Binding a helical surface on a DUF1266 protein

How do you grip a surface that is oily and charged at once? That was the problem posed by this DUF1266 domain-containing protein from Betaproteobacteria, whose mostly helical site mixed aromatic and aliphatic side chains with acids and bases. Covering a hydrophobic group can pay, but stripping water from a charge costs energy unless a partner replaces it.

Here is the target: MKDIATLEYEYFLLRYAWGTGAGCVEWAVTRLSKDEEGDDLEVVLLASARGRDEISPLVATILERYCGADRASDEYMAGKYVAALRRAYRLGEETVESLDIKFTAMYSTLGYPPWLTMLSRNCEYALDIPIFEEPFEKEFEYVASVWAAAASLAEFYASYSRATSNSHDIASR

And here is the starting minibinder, 65 residues long: RRRRRYRVKVDDDDVVEFLEIRGYDDNEEIMELFIKLYDSDYLDKLSDEEFDEIIDRLEELFAER

Here is the predicted structure of the unmutated complex.
């Protein structure tokens, strides 16, 4: 994967300390391996950069040059991260405890988006209250699946509302 | 049992919608107990013993599902 959207996502992870910046460096290495962008100084420097202090300003310059005002929102990137976290959880690479730390930070940092409200609360309860394992896992599966299918923030909110309305045969209202 | 932390109040309408769509609304007592567990003002006033009673009652009700 060599497109700019990958760099945006890895930079999002770096900015929130959920990634180390290694994905940003790997993006640059992959791009240079094609021998077509070897004269882009910032991409060359990024390919050999070490640590947040070197990586961050280089990535910011590259993204400003390639995207300008067309950057994806942090909320959209967080949604894609939640879908990745669900995959990691199923593989045993994340636990309820490690997820609680991440969802707690994400909820406040993003300004309390409604799609995280029940997910974060159920995750916290599931740490040591067994009857909350099912509510947590149902909410996680639901939210992550809607994010996995969404191509934009707008599409997520359109689908999240429709999926909620159609998820069960409820005569509510 | 672990103490819950509150970060932001949860709207009662969001709790009810969650419970209905996720299939927890077929028992009025289950609904009422879950609502209490998402109500930060209520939980702030709750003793450890009262919290444990709510959890124990929910476990009993879930055993009947």
């Amino acid at each position: 994967m060599k497109d700019i959207a990958t760099l945006e996502y890895e930079y999002f992870l770096l900015r929130y300390a959920w990634g180390t910046g290694a994905g940003c460096v790997e993006w640059a290495v992959t791009r240079l391996s094609k021998d077509e962008e070897g004269d882009d100084l910032e991409v060359v420097l990024l390919a050999s950069a070490r640590g947040r202090d070197e990586i961050s300003p280089l990535v910011a310059t590259i993204l400003e040059r390639y995207c300008g005002a067309d950057r994806a929102s942090d909320e959209y990137m967080a949604g894609k991260y939640v879908a990745a976290l669900r995959r990691a959880y199923r593989l045993g690479e994340e636990t309820v405890e490690s997820l609680d730390i991440k969802f707690t930070a994400m909820y406040s940092t993003l300004g309390y988006p409604p799609w995280l409200t029940m997910l974060s609360r159920n995750c916290e309860y599931a740490l040591d209250i067994p009857i909350f394992e099912e509510p947590f896992e149902k909410e996680f599966e639901y939210v992550a699946s809607v994010w996995a299918a969404a191509a934009s923030l707008a599409e997520f909110y359109a689908s999240y509302s429709r999926a909620t309305s159609n998820s069960h045969d409820i005569a509510s209202r | 049992r672990r103490r819950r932390r509150y970060r932001v109040k949860v709207d009662d309408d969001d709790v009810v919608e969650f419970l209905e769509i996720r299939g927890y609304d077929d028992n009025e007592e289950i609904m009422e107990l879950f609502i209490k567990l998402y109500d930060s003002d209520y939980l702030d006033k709750l003793s450890d013993e009262e919290f444990d009673e709510i959890i124990d009652r929910l476990e009993e009700l879930f055993a009947e599902r």

Nothing was measured in a lab; every structure and outcome came from a computational prediction. All mutations were in the binder, each made on the running best.

We began with E20H, L37V and F62T. Glu20 had grazed the target's His168, Leu37 lay against its Tyr125 and Phe132, and Phe62 against its Ile131. The mutant was predicted to bind about as strongly as the start, which stayed the running best. Val37 kept its partners, while His20 lost contact, Thr62 only brushed Ile131, and the binder shifted.

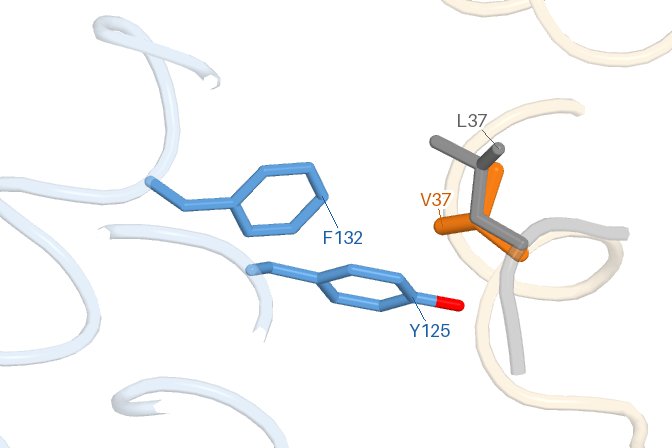
L37V beside the target's Tyr125 and Phe132, with the old side chain gray, the new one orange and target residues blue. Each close-up shows one of several predicted models, with close polar atoms joined by dashes; the text follows the consensus of the predictions, so the two can differ.

Next came F18I, in the first helix, where the ring had met the target's Met118, Asn122, Pro135 and Glu139. This was expected to leave affinity intact, and was not kept. Ile18 reached only Met118, but the binder's Leu19 joined it there, perhaps compensating.

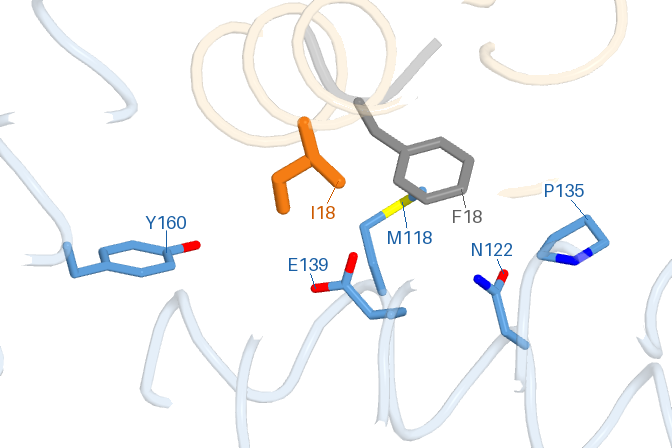
F18I with the target's Met118, Asn122, Pro135 and Glu139.

V8I came with Y38E. Val8 had touched the target's Tyr112 and Arg121; Tyr38 had covered its Met118, Arg121 and Tyr125 and hydrogen-bonded to Asn122. The prediction placed this mutant below the running best. Ile8 moved to Tyr107 and Ser120 as the binder shifted. Glu38 paired with Arg121 and hydrogen-bonded to Tyr125, possibly poor compensation for the ring, though either mutation could have been responsible.

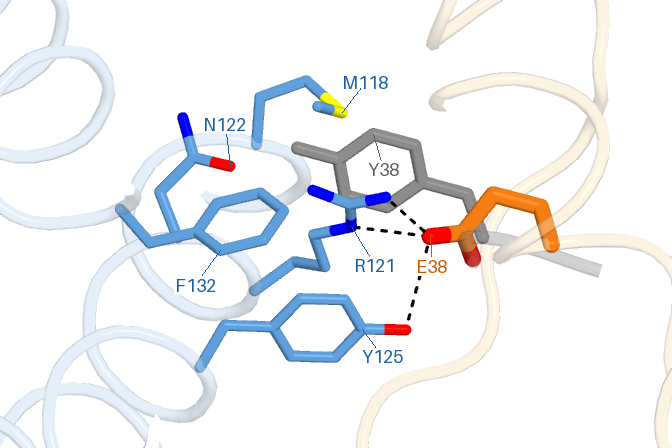
Y38E with the target's Met118, Arg121, Asn122 and Tyr125.

E20D shortened the acid that grazed the target's His168. The computed verdict was a probable wash, so it was set aside. Asp20 found no lasting partner.

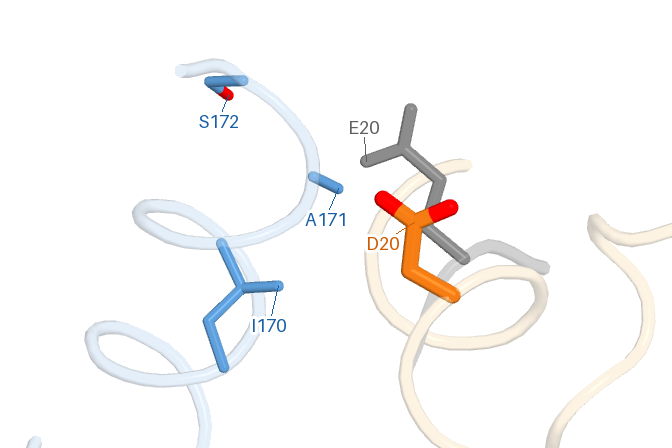
E20D near the target's Ile170, Ala171 and Ser172.

E20S removed that same peripheral charge altogether. The mutant was predicted to bind about as strongly as the running best, and was left behind too. Ser20 also stayed clear of the target, suggesting that this position contributed little.

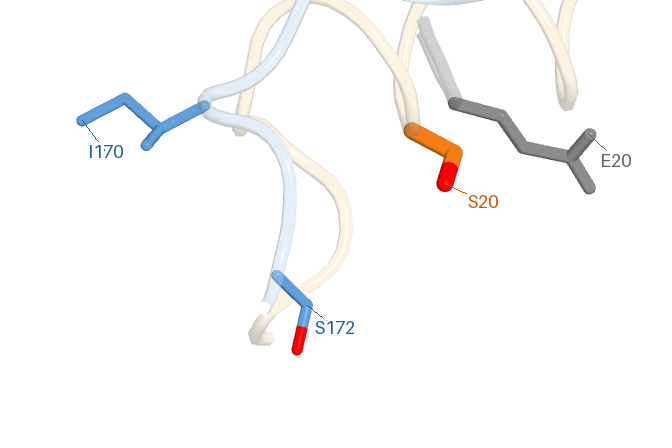
E20S near the target's Ile170 and Ser172.

I21H, Y38I and F51L followed. Ile21 had rested on the target's Thr164 and Ile170, Tyr38 on the patch around Arg121, and Phe51 on Tyr125 and Ile129. Together they were expected to lower affinity sharply. No reliable complex emerged, so the blame could not be divided.

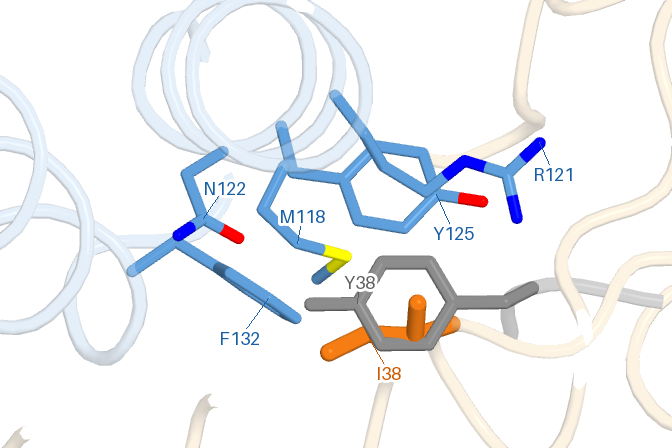
Y38I with the target's Met118, Arg121, Asn122 and Tyr125.

Then came E17N, at a residue touching the target's Thr164, with Y38F, which removed the hydroxyl from the ring beside Asn122. The prediction put this pair above the running best, and both were carried forward. Asn17 still met Thr164, and Phe38 still covered Met118, Arg121 and Tyr125. The tyrosine's hydrogen bond seemed dispensable, but the contacts did not explain the gain.

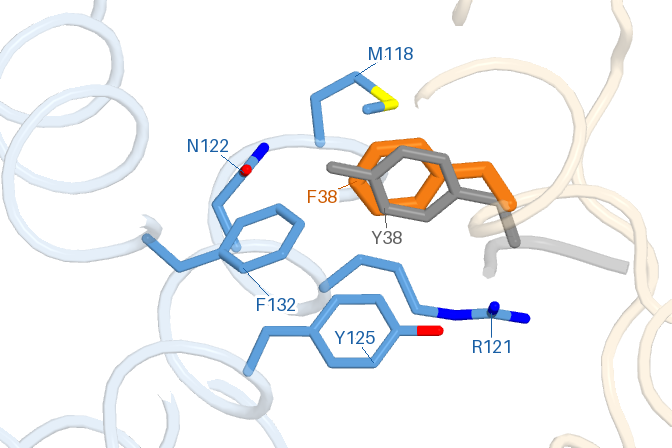
Y38F with the target's Met118, Arg121, Asn122 and Tyr125.

D14E was combined with E20D. Asp14 had no regular partner, and Glu20 only skimmed the target's His168. The computed result was a probable impairment. Asp20 again made no contact, while Glu14 brushed the target's Pro114, Thr117 and Met118. Since E20D alone had been neutral earlier, suspicion fell on bringing an acid toward that largely nonpolar patch.

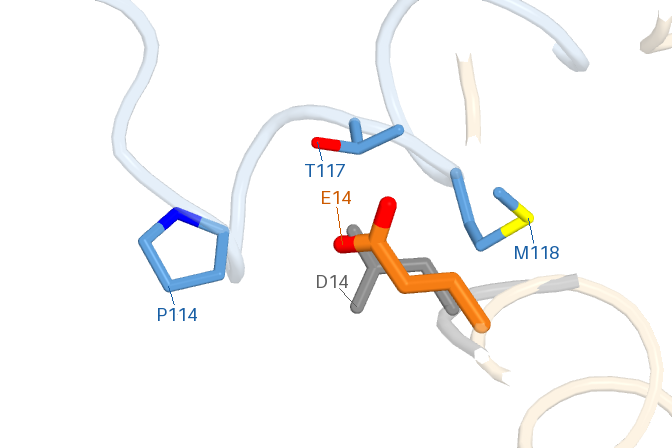
D14E with the target's Pro114, Thr117 and Met118.

V10P changed a loop residue that sat against the target's Thr117. This mutant was predicted to bind far less strongly than the running best, and had no dependable placement. Proline restricts the backbone and removes an amide hydrogen, so it may have distorted the loop.

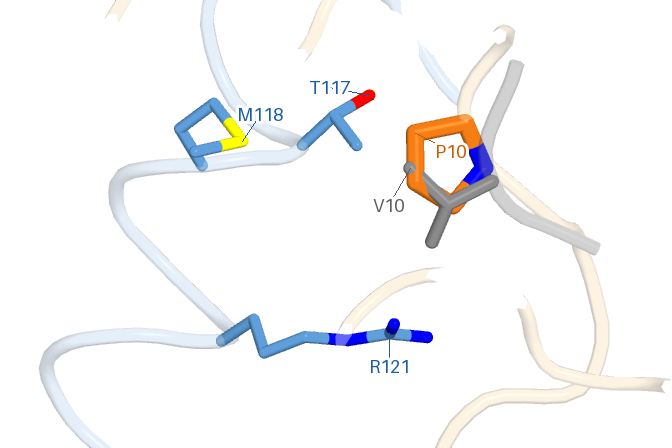
V10P with the target's Thr117, Met118 and Arg121.

E28D and E32Q altered second-helix residues away from the interface, while R65F replaced the terminal arginine paired with the target's Glu134. The trio was expected to reduce affinity greatly. None of the new residues held the target, and the binder shifted. The lost salt bridge was a plausible cause, though not isolated here.

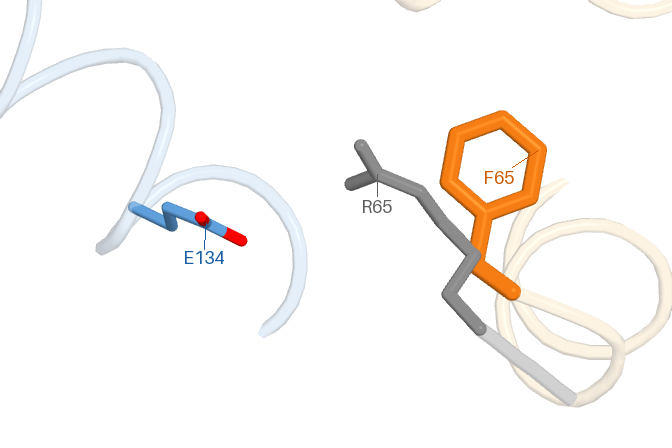
R65F with the target's Glu134.

I21N made a polar residue of an isoleucine that now only skimmed the target's Ala163 and Thr164. Its predicted binding stood above the running best, so it was adopted. Asn21 merely brushed Ala163. A small amide may have suited this watery edge, but the contacts offered little explanation.

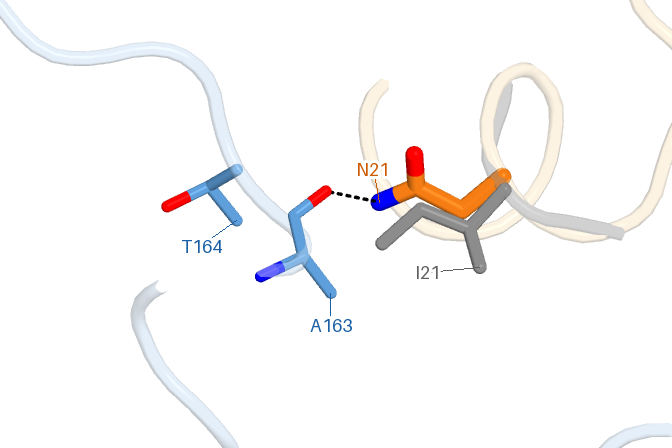
I21N with the target's Ala163 and Thr164.

Y6W, R7V and F38L came together. Tyr6 had lain on the target's Arg121 and Glu124, Arg7 had grazed Thr104, and Phe38 had covered Met118, Arg121, Asn122 and Tyr125. The computed verdict was a probable improvement, and all three were kept.

Trp6 spanned Arg121 and Tyr125 and hydrogen-bonded to Glu124, while Val7 made no lasting contact. Leu38 settled against Tyr125 and Phe132, its backbone bonding to Arg121. The binder's Arg4 also gained Tyr125 and a salt bridge to Asp128. A closer fit around Tyr125 may have helped, though no single mutation could claim the credit.

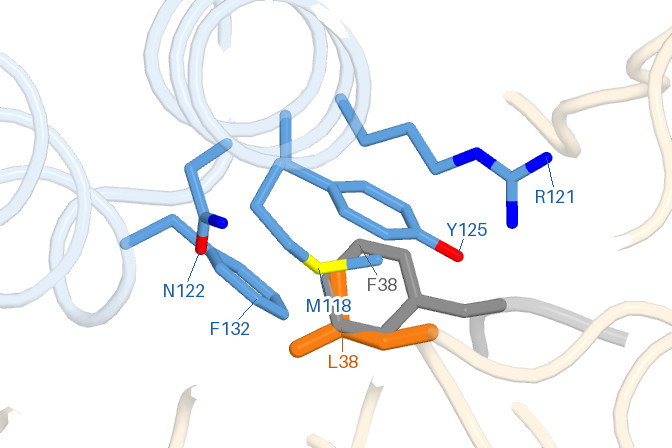
F38L with the target's Met118, Arg121, Tyr125 and Phe132.

N17H replaced an amide in light contact with the target's Thr164. The mutant was predicted to bind about as strongly as the running best, so Asn17 stayed. His17 leaned on Thr164 and hydrogen-bonded to its backbone, perhaps only replacing a bond to water.

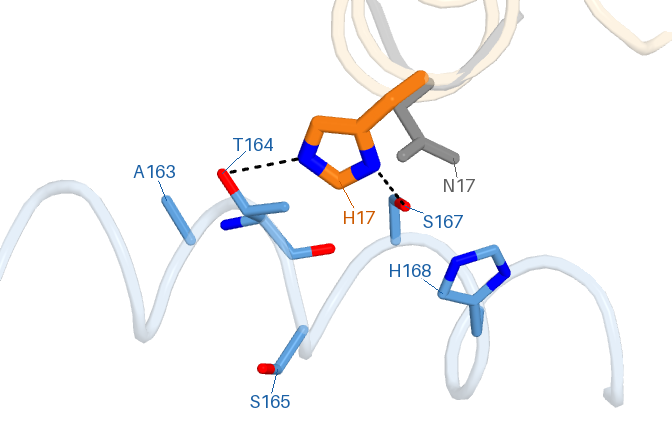
N17H with the target's Ala163, Thr164 and Ser167.

R4Y, W6N and V10Q rewrote the opening loop. Arg4 had held the target's Glu124, Tyr125 and Asp128; Trp6 its Arg121, Glu124 and Tyr125; and Val10 had skimmed Thr117, Met118 and Arg121. The set was expected to weaken binding severely. Tyr4 lay on Thr104 and Glu124, Asn6 on Tyr107, and Gln10 on Thr117. Losing both the salt bridges and the cover over Tyr125 probably mattered.

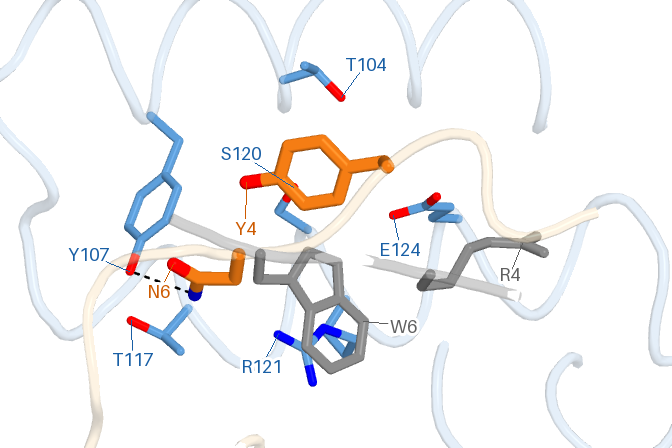
R4Y and W6N, with the old binder laid onto the new pose, near the target's Thr104, Tyr107, Arg121 and Glu124.

R65H changed only the arginine paired with the target's Glu134. The prediction placed it far below the running best. His65, shorter and mostly uncharged, made no lasting contact. Both replacements here had lost the salt bridge, pointing to a need for a long, positive side chain.

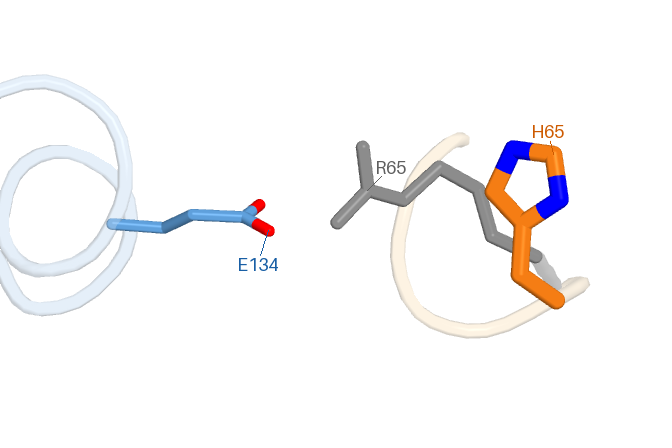
R65H with the target's Glu134.

L58Q put an amide in the fourth helix, where leucine had pressed against the target's Ile131. The computed outcome was a probable impairment, and a large one. No trustworthy complex formed. Glutamine likely spoiled a hydrophobic contact, or the binder's own packing.

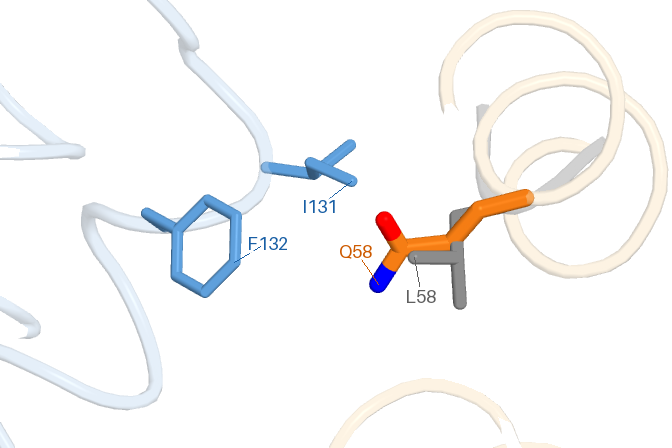
L58Q, laid onto the earlier design's pose, with the target's Ile131 and Phe132.

The best design overall therefore carried Y6W, R7V, E17N, I21N and Y38L. It was predicted to bind far better than the start, with a confidently modelled interface.

Here is its sequence: RRRRRWVVKVDDDDVVNFLENRGYDDNEEIMELFIKLLDSDYLDKLSDEEFDEIIDRLEELFAER

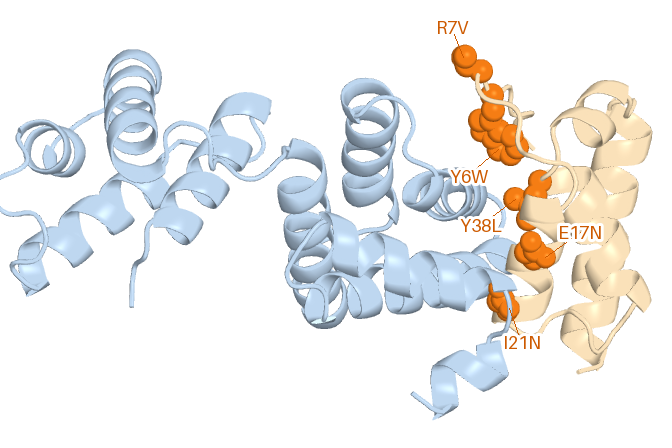
The final complex, with the target pale blue, the binder pale orange and side chains that differ from the start as orange spheres.

So what did this target want? The predictions favored a hydrophobic center: the binder's Trp6, Leu37, Leu38 and Phe51 around the target's Tyr125, Phe34 against Phe132, and Leu58 against Ile131. Position 38 accommodated tyrosine, phenylalanine or leucine, whereas glutamate and isoleucine appeared only in poorer combinations.

Around that center, they favored arginines facing the target's acids: Arg65 at Glu134 most clearly, Arg4 at Glu124 and Asp128, and the untested Arg22 at Glu139. Asparagine suited position 21, where it finally hydrogen-bonded to the backbone of the target's Ala163, while positions 17, 18 and 20 allowed some latitude. The changes to avoid were proline at 10, glutamine at 58, loss of Arg65, replacing Arg4 and Trp6 together and, less certainly, a longer acid at 14.